# Editing an antibody against TsaE

The target is the tRNA threonylcarbamoyladenosine biosynthesis protein TsaE from Gemmatimonadota.

Target sequence: MPVAELTRDELVAWGRALGGRATGGAVITLSGDLGAGKTTLVQAIAAGLGVRDDVTSPTYGIAHRYESPRGPIWHFDLYRLRSAAELPQVGLDDALRSGGVVLIEWPEVAESSLPPSRVALRLEHMPGDVAKRRLHWTGAEA

Starting antibody Fv, numbered sequentially along each chain: VH: QVQLQQSGPGLVKPSGTLSLTCAVSGASITSKYILSWVRQSPGRGLEWIGGIILYESPHYSPSLKSRVTMSVDQPKNQFSLHLTSVTAADTAVYYCAREEGRDEYWGQGTLVTVSS VL: DIQLTQSPSSLSVSVGDRVTITCRASQAIFLNLAWYQQKPGKAPKLLLYAYGILQSGVPSRFSGSGSGTDFTLTISSLQPEDFATYYCQHLGDVSFFGGGTKVEIK

A model of the two together, with the target as the first chain:
């Protein structure tokens, strides 16, 4: 299973490269605790996609939509959802059908609804090294 | 059972600093929680002050950002609010809150009066 | 910054009435809106999340709808325990509350 231990600058570079290679219809999930660096990574991916808007953590909200040269980029944070039964109310199915890129933080509640071909990212704190994060990934051919 | 207990002075002089602490019992503060402060006054209703997640920079209301500091004291299982340069307009009931997803726990509220 | 304008500021109603409260955002906020109930001397209580998702333990007479900038809280048949002040809240990087709507007994 691919894994890297990255500084903040290396995480940003990694995320920009992923965003730059992402194709229409890509679904990218981000797992990990609050404060693990998911927002930093999402911002980097969005920058690689060409998003010019301020990209903020949706953990305090639910969803954002950003404009890009590729059309809308959907960004969900499912932190506050309790079950998959709530997914229709937040419009995840519509976003998945849009043909745009869909970024999902806290994807666990939606896992059975996501395409198997998704890019799945997971960030962990590193004990004893607050400057680095451990990034695990699957499905990242970009 | 999780409980939030607020403490801090109920009276603050104009131009002074309002300082409140919220002690959490029944669970440890971890990076799973959003910790926040909200205030309420008769003239303004509810006003969100800010939110903080352990290990992240706090987010503050734009109207208060220049005067507000929030912090987490993880060893003491507490989080705190400091608001500087207070005026009569800062007189309010102050609440702390903890969210895990949509599970919310609120403190009892503290009336802080800014008295000339 | 987001401004939330609630209307009306107060209502005088009777038990059994249908109550409708509106919240208008100064710009599109999509589904990033919650509704709270507050009774005197108590902390606010979450009623609805994502403008229309009902919180656990909240009776089904409460419902929410909206699109983009215009959001509505409805109480289909007001009960005695529903006399309270209701607030909408934008949920984002920073947060804003509406001005509140006080629901009073007629």
């Amino acid at each position: 299973m691919p894994v890297a231990e990255l500084t903040r600058d290396e995480l940003v570079a990694w995320g920009r490269a992923l965003g730059g290679r992402a194709t229409g219809g890509a679904v990218i999930t981000l797992s990990g605790d609050l404060g693990a660096g998911k927002t930093t990574l999402v911002q980097a991916i969005a920058a690689g996609l060409g998003v010019r808007d301020d990209v903020t953590s949706p953990t305090y909200g639910i969803a954002h939509r950003y404009e890009s040269p590729r059309g809308p980029i959907w960004h969900f944070d499912l932190y506050r959802l309790r079950s998959a039964a709530e997914l229709p109310q937040v419009g995840l199915d519509d976003a998945l059908r849009s043909g745009g890129v869909v970024l999902i933080e806290w994807p666990e509640v939606a896992e059975s609804s996501l395409p198997p071909s998704r890019v799945a990212l997971r960030l962990e704190h590193m004990p004893g090294d607050v400057a680095k994060r451990r990034l695990h990934w699957t499905g990242a051919e970009a | 059972q999780v409980q939030l207990q607020q403490s801090g002075p109920g009276l603050v002089k104009p131009s002074g600093t309002l300082s409140l602490t919220c002690a959490v019992s029944g669970a440890s503060i971890t990076s799973k929680y959003i910790l926040s402060w909200v205030r309420q006054s008769p003239g303004r209703g509810l006003e969100w002050i800010g939110g903080i997640i352990l290990y992240e920079s706090p987010h503050y209301s734009p109207s208060l950002k220049s005067r507000v500091t929030m912090s987490v004291d993880q060893p003491k299982n507490q989080f705190s609010l400091h608001l500087t340069s207070v005026t009569a307009a800062d007189t309010a009931v102050y609440y702390c809150a903890r969210e895990e997803g949509r599970d919310e726990y609120w403190g009892q509220g503290t009336l802080v009066t800014v008295s000339s | 910054d987001i401004q939330l304008t609630q209307s009306p500021s107060s209502l005088s109603v009777s038990v059994g009435d249908r109550v409708t409260i509106t919240c208008r955002a100064s710009q599109a906020i999509f589904l990033n809106l919650a509704w709270y109930q507050q009774k005197p001397g108590k902390a606010p209580k979450l009623l609805l999340y994502a403008y229309g998702i009902l919180q656990s333990g909240v009776p089904s007479r409460f419902s929410g709808s909206g699109s983009g900038t215009d959001f509505t809280l409805t109480i289909s048949s007001l009960q005695p325990e529903d006399f309270a002040t209701y607030y909408c809240q934008h949920l984002g990087d920073v947060s804003f509350f509406g001005g509140g709507t006080k629901v009073e007994i007629k």

All structures and binding effects here are computed, and confirming them would take experiments.

1. What happens with light Asn32Lys, where the CDR-L1 asparagine hydrogen-bonds to the backbone of target Ile62 and Ala63? The modelled interaction gets much weaker, and the antibody cannot be placed reliably. A long, charged lysine probably cannot reproduce the bonds of a compact amide.

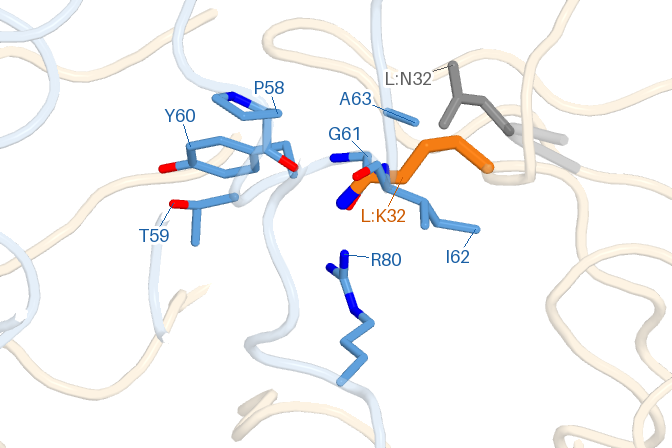
Light Asn32Lys is overlaid on the earlier pose near target Ile62 and Ala63, with the old side chain gray, the new one orange and the target blue. Each close-up shows one of several predicted models, with close polar atoms joined by dashes; the text counts only contacts that most of the models share.

2. How does heavy Tyr33Trp + light Tyr49Asp + light Leu91Trp fare, when Tyr49 rests against target Ile62 and Arg80 and the other two only graze the target? It ranks far lower, with no dependable structure. Losing the Tyr49 ring could be costly, as could fitting in two tryptophans.

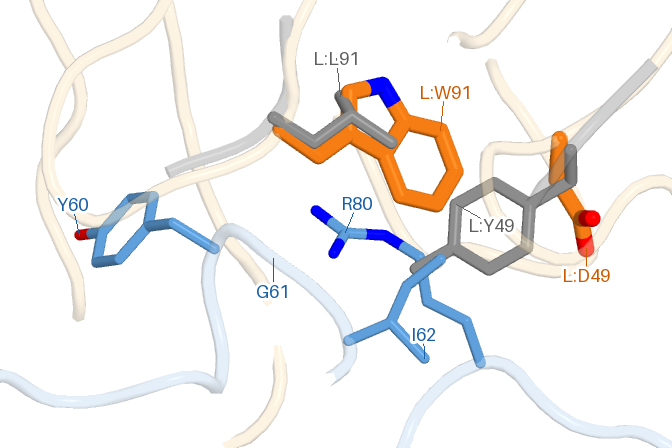
Light Tyr49Asp + light Leu91Trp are overlaid on the earlier pose by target Tyr60, Gly61, Ile62 and Arg80.

3. Consider heavy Tyr33Val + heavy Glu99Leu + light Asp93Pro. Tyr33 is peripheral, Glu99 forms a salt bridge with target Arg80, and Asp93 touches target Thr56. What follows? The combination is computed to be highly unfavorable, and its placement is uncertain. Leucine cannot keep the salt bridge, though proline might also distort CDR-L3.

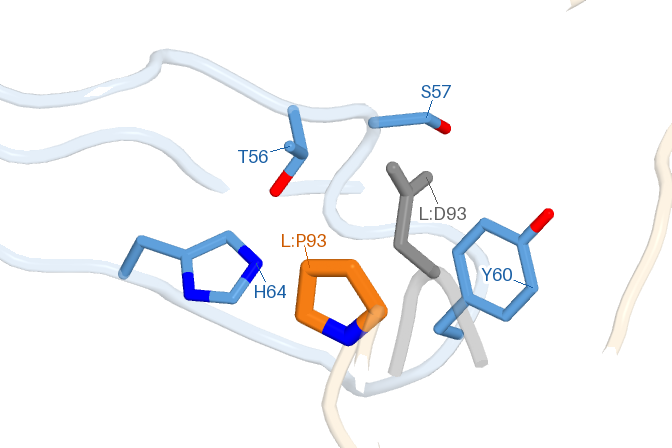
Light Asp93Pro is shown with target Thr56, Ser57, Tyr60 and His64.

4. What of heavy Tyr33Asp + heavy Glu99Val + heavy Glu100Val, where Glu99 pairs with target Arg80 and the other two brush target Tyr79? Predicted binding drops sharply, leaving no trustworthy pose. The missing salt bridge is again a suspect, but so is the loss of Tyr33.

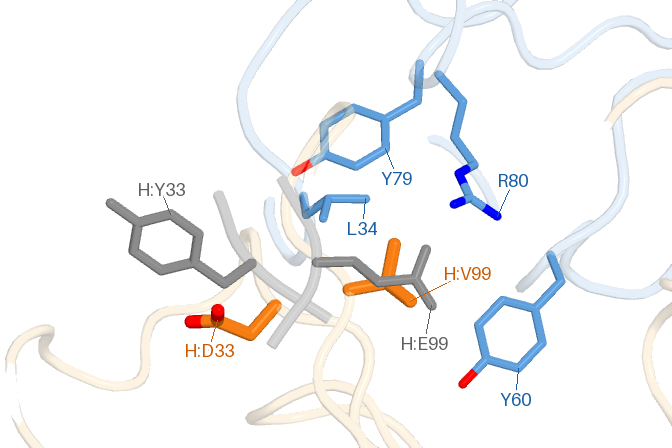
Heavy Glu99Val + heavy Tyr33Asp appear beside target Leu34, Tyr60, Tyr79 and Arg80.

5. Light Asn32 bonds to the target backbone, light Ser56 hydrogen-bonds to target Arg82, and light Gly92 skims target Tyr60 and Gly61. Where does light Asn32Gly + light Ser56Arg + light Gly92Arg rank? Far lower, with the binding mode unresolved. Glycine removes the bonding amide, and an arginine at light 56 may repel target Arg82.

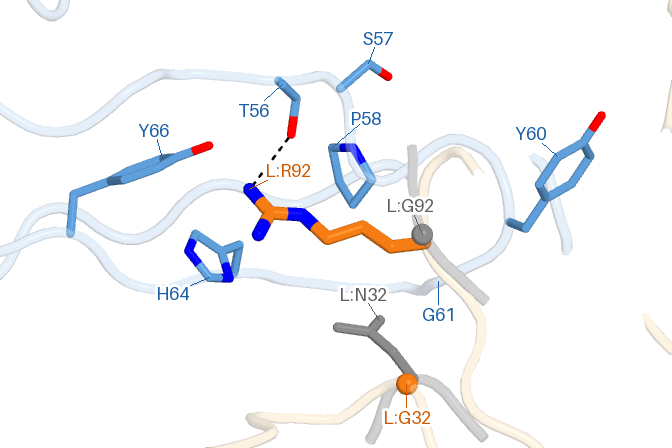
Light Gly92Arg + light Asn32Gly are drawn near target Tyr60, Gly61 and His64.

6. What does heavy Tyr55Ser + heavy Arg102Met + light Leu91Met do? Tyr55 contacts target His125, and Leu91 is marginal. Arg102 bonds to the backbone of target Arg80, lies against target Arg80 and Arg82, and pairs with target Glu86. The edits are predicted to diminish binding greatly, and no clear pose emerges. Methionine keeps length but not the charge or hydrogen-bond donors, which may explain part of the loss.

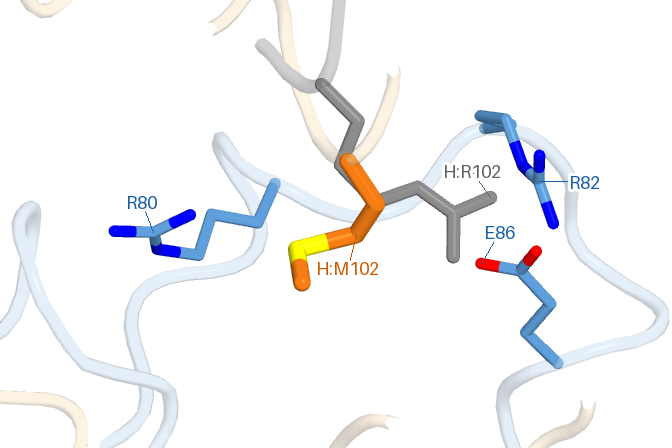
Heavy Arg102Met is shown with target Arg80, Arg82 and Glu86.

7. How about heavy Glu100Phe + heavy Arg102Tyr + light Tyr49Trp, replacing a slight contact with target Tyr79, the salt bridge to target Glu86, and the ring on target Ile62 and Arg80? This candidate ranks far lower and cannot be positioned with confidence. Lost charge pairing and crowding by aromatic rings are both plausible causes.

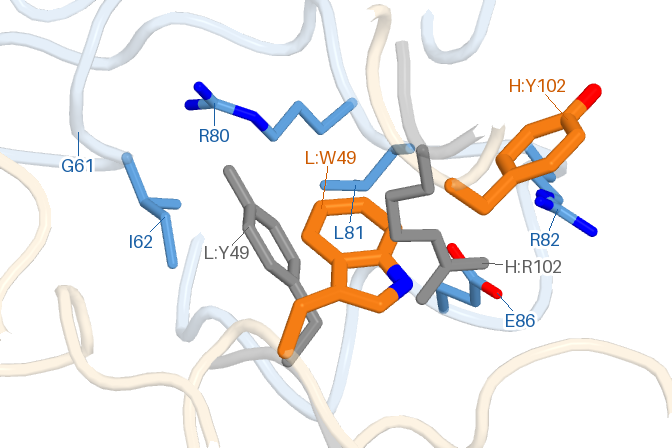
Heavy Arg102Tyr + light Tyr49Trp are overlaid on the earlier pose near target Ile62, Arg80, Arg82 and Glu86.

8. Light Leu31 sits against target Ile62, Ala63 and Val90. What comes of light Leu31Asp? The modelled interaction gets much weaker, with no reliable arrangement, so the starting antibody remains the best design so far. A carboxylate is probably expensive to bury against these nonpolar residues.

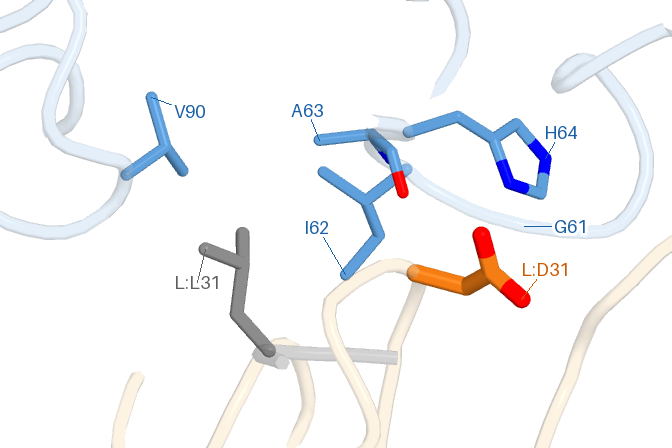
Light Leu31Asp is overlaid on the earlier pose by target Ile62, Ala63 and Val90.

9. What happens with light Phe30Leu + light Ile53Leu + light Ser95His? Phe30 grazes target Arg65, Ile53 contacts target Glu86 and Gln89, and Ser95 has no lasting partner. The candidate ranks higher, and all three edits carry forward. Leu30 settles against target Ala63 and His64, Leu53 keeps the same partners, and His95 touches target Tyr60 and bonds to its backbone. The backbones of heavy Gly51 and Ile52 also gain bonds to target Tyr60, while light Leu31 loses target Ala63. A fuller grip on Tyr60 may help, but no edit can be credited alone.

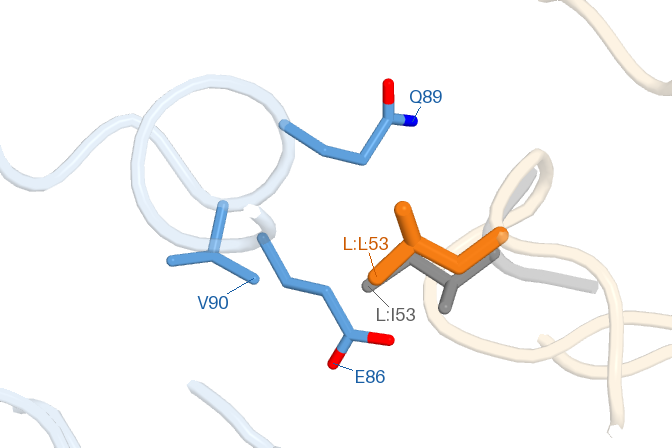
Light Ile53Leu appears with target Glu86, Gln89 and Val90.

10. How does heavy Lys32Leu + heavy Ile53Gln + heavy His59Lys compare with the best design so far? The Lys32 backbone bonds to target Tyr79, Ile53 contacts target Leu34 and Tyr60, and His59 also meets Tyr60. The set is computed to be strongly unfavorable, and the pose is indeterminate. Flexible polar side chains may cradle Tyr60 less well.

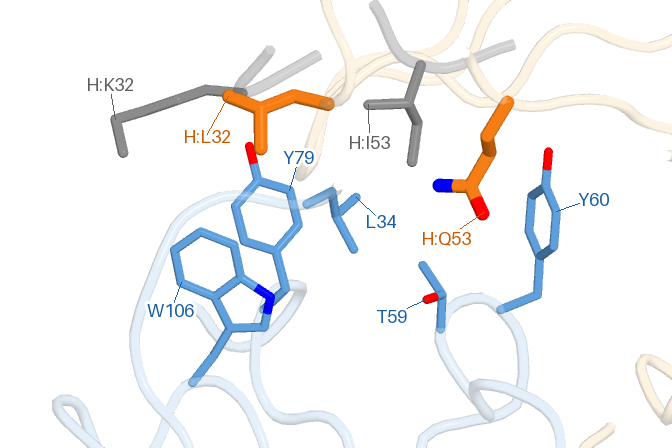
Heavy Lys32Leu + heavy Ile53Gln are shown near target Leu34, Tyr60 and Tyr79.

11. Heavy Gly51 bonds through its backbone to target Tyr60, light Asn32 holds the target backbone, and light Leu53 meets target Glu86 and Gln89. What does heavy Gly51Val + light Asn32Lys + light Leu53Tyr bring? It ranks far lower, without a credible pose. Asn32Lys was damaging alone and may suffice to explain this.

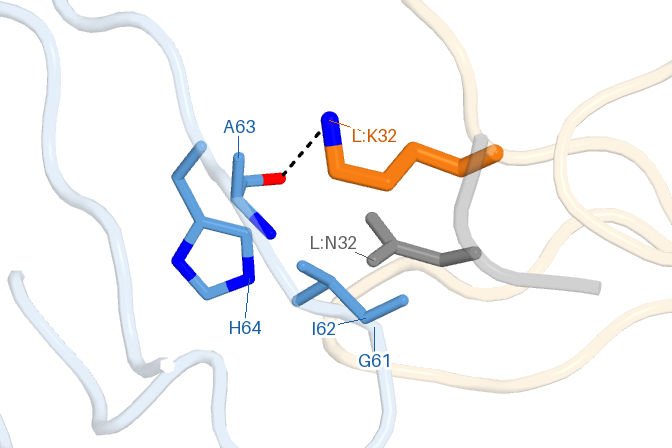
Light Asn32Lys is drawn with target Gly61, Ile62, Ala63 and His64.

12. What about light Leu31Ser, at a leucine now touching target Ile62 and Val90? The modelled interaction gets stronger, and the edit is kept. Serine gives up Ile62, but still touches Val90 and hydrogen-bonds to its backbone. Given the earlier aspartate result, this spot seems to welcome a small neutral hydrogen-bond donor and to resist negative charge.

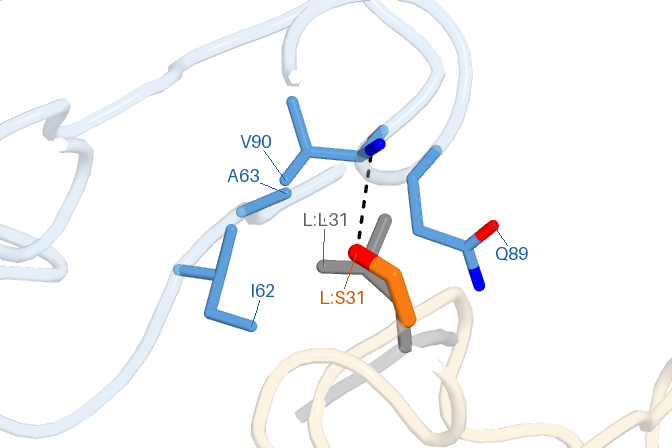
Light Leu31Ser is shown among target Ile62, Ala63, Gln89 and Val90.

13. Does it matter if light Leu30Ile swaps the leucine on target Ala63 and His64 for its isomer? The candidate ranks lower, so leucine stays. Isoleucine only brushes target Ala63 and Arg65. Light Ser31 loses its hold on target Val90 and heavy Trp48 loses target Tyr60, although light Asn32 gains contact with target Ile62. Branching nearer the backbone may shift the loop.

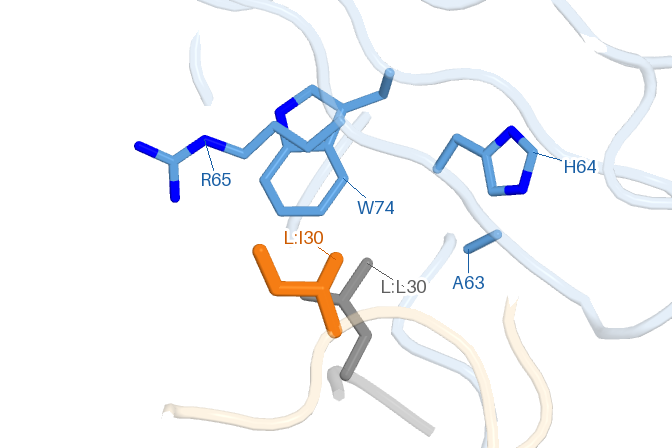
Light Leu30Ile appears beside target Ala63, His64, Arg65 and Trp74.

14. What results from heavy Lys32Leu + heavy Glu100Tyr + heavy Gly101Arg? Lys32 and Gly101 bond to target Tyr79 through their backbones, while Glu100 hardly reaches it. These edits are predicted to boost binding and are kept. Leu32 and Arg101 now lie against Tyr79, Tyr100 stays peripheral, and heavy Glu99 gains packing on target Arg80. Backbone bonds to Tyr79 from heavy 32, 99 and 101 disappear, as does its contact with heavy Ile34. Side-chain packing may outweigh those losses, though the edits' shares are unknown. Lys32Leu was also in candidate 10, which shifts suspicion there toward its companions.

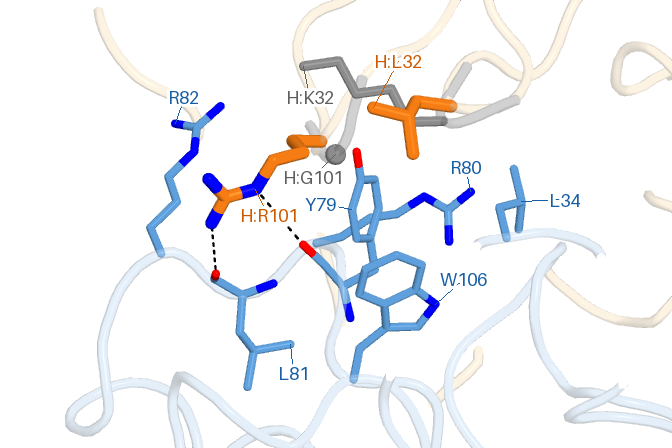
Heavy Gly101Arg + heavy Lys32Leu are shown around target Leu34, Tyr79 and Arg80.

Candidate 14 is the best overall. It ranks far higher than the start and has a confidently predicted interface.

Final sequence: VH: QVQLQQSGPGLVKPSGTLSLTCAVSGASITSLYILSWVRQSPGRGLEWIGGIILYESPHYSPSLKSRVTMSVDQPKNQFSLHLTSVTAADTAVYYCAREYRRDEYWGQGTLVTVSS VL: DIQLTQSPSSLSVSVGDRVTITCRASQAILSNLAWYQQKPGKAPKLLLYAYGLLQSGVPSRFSGSGSGTDFTLTISSLQPEDFATYYCQHLGDVHFFGGGTKVEIK

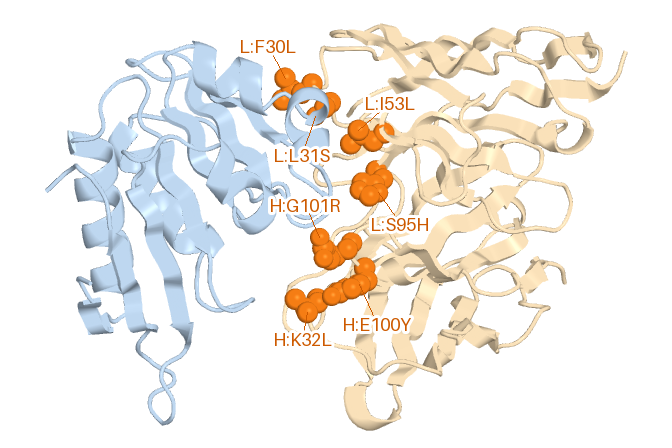
The final complex shows the target in pale blue, the binder in pale orange and side chains that differ from the start as orange spheres.

The predictions favor surrounding two target tyrosines. Tyr60 is held by heavy Ile34, Trp48, Ile53 and His59, with hydrogen bonds from light His95 and the heavy 51 and 52 backbones. Tyr79 takes packing from heavy Leu32 and Arg101. The favored designs also keep complementary charges, pairing heavy Glu99, Arg102 and Asp103 with target Arg80, Glu86 and Arg82, respectively.

On the light chain, the predictions favor leucine at 30 against target Ala63 and His64, serine at 31 by target Val90, and the Asn32 amide on the backbone of target Ile62 and Ala63. Single edits argue against isoleucine at 30, aspartate at 31 and lysine at 32. Evidence from combined edits is less certain, but it discourages replacing light Tyr49, removing the charges at heavy 99 and 102, or putting flexible polar side chains beside target Tyr60.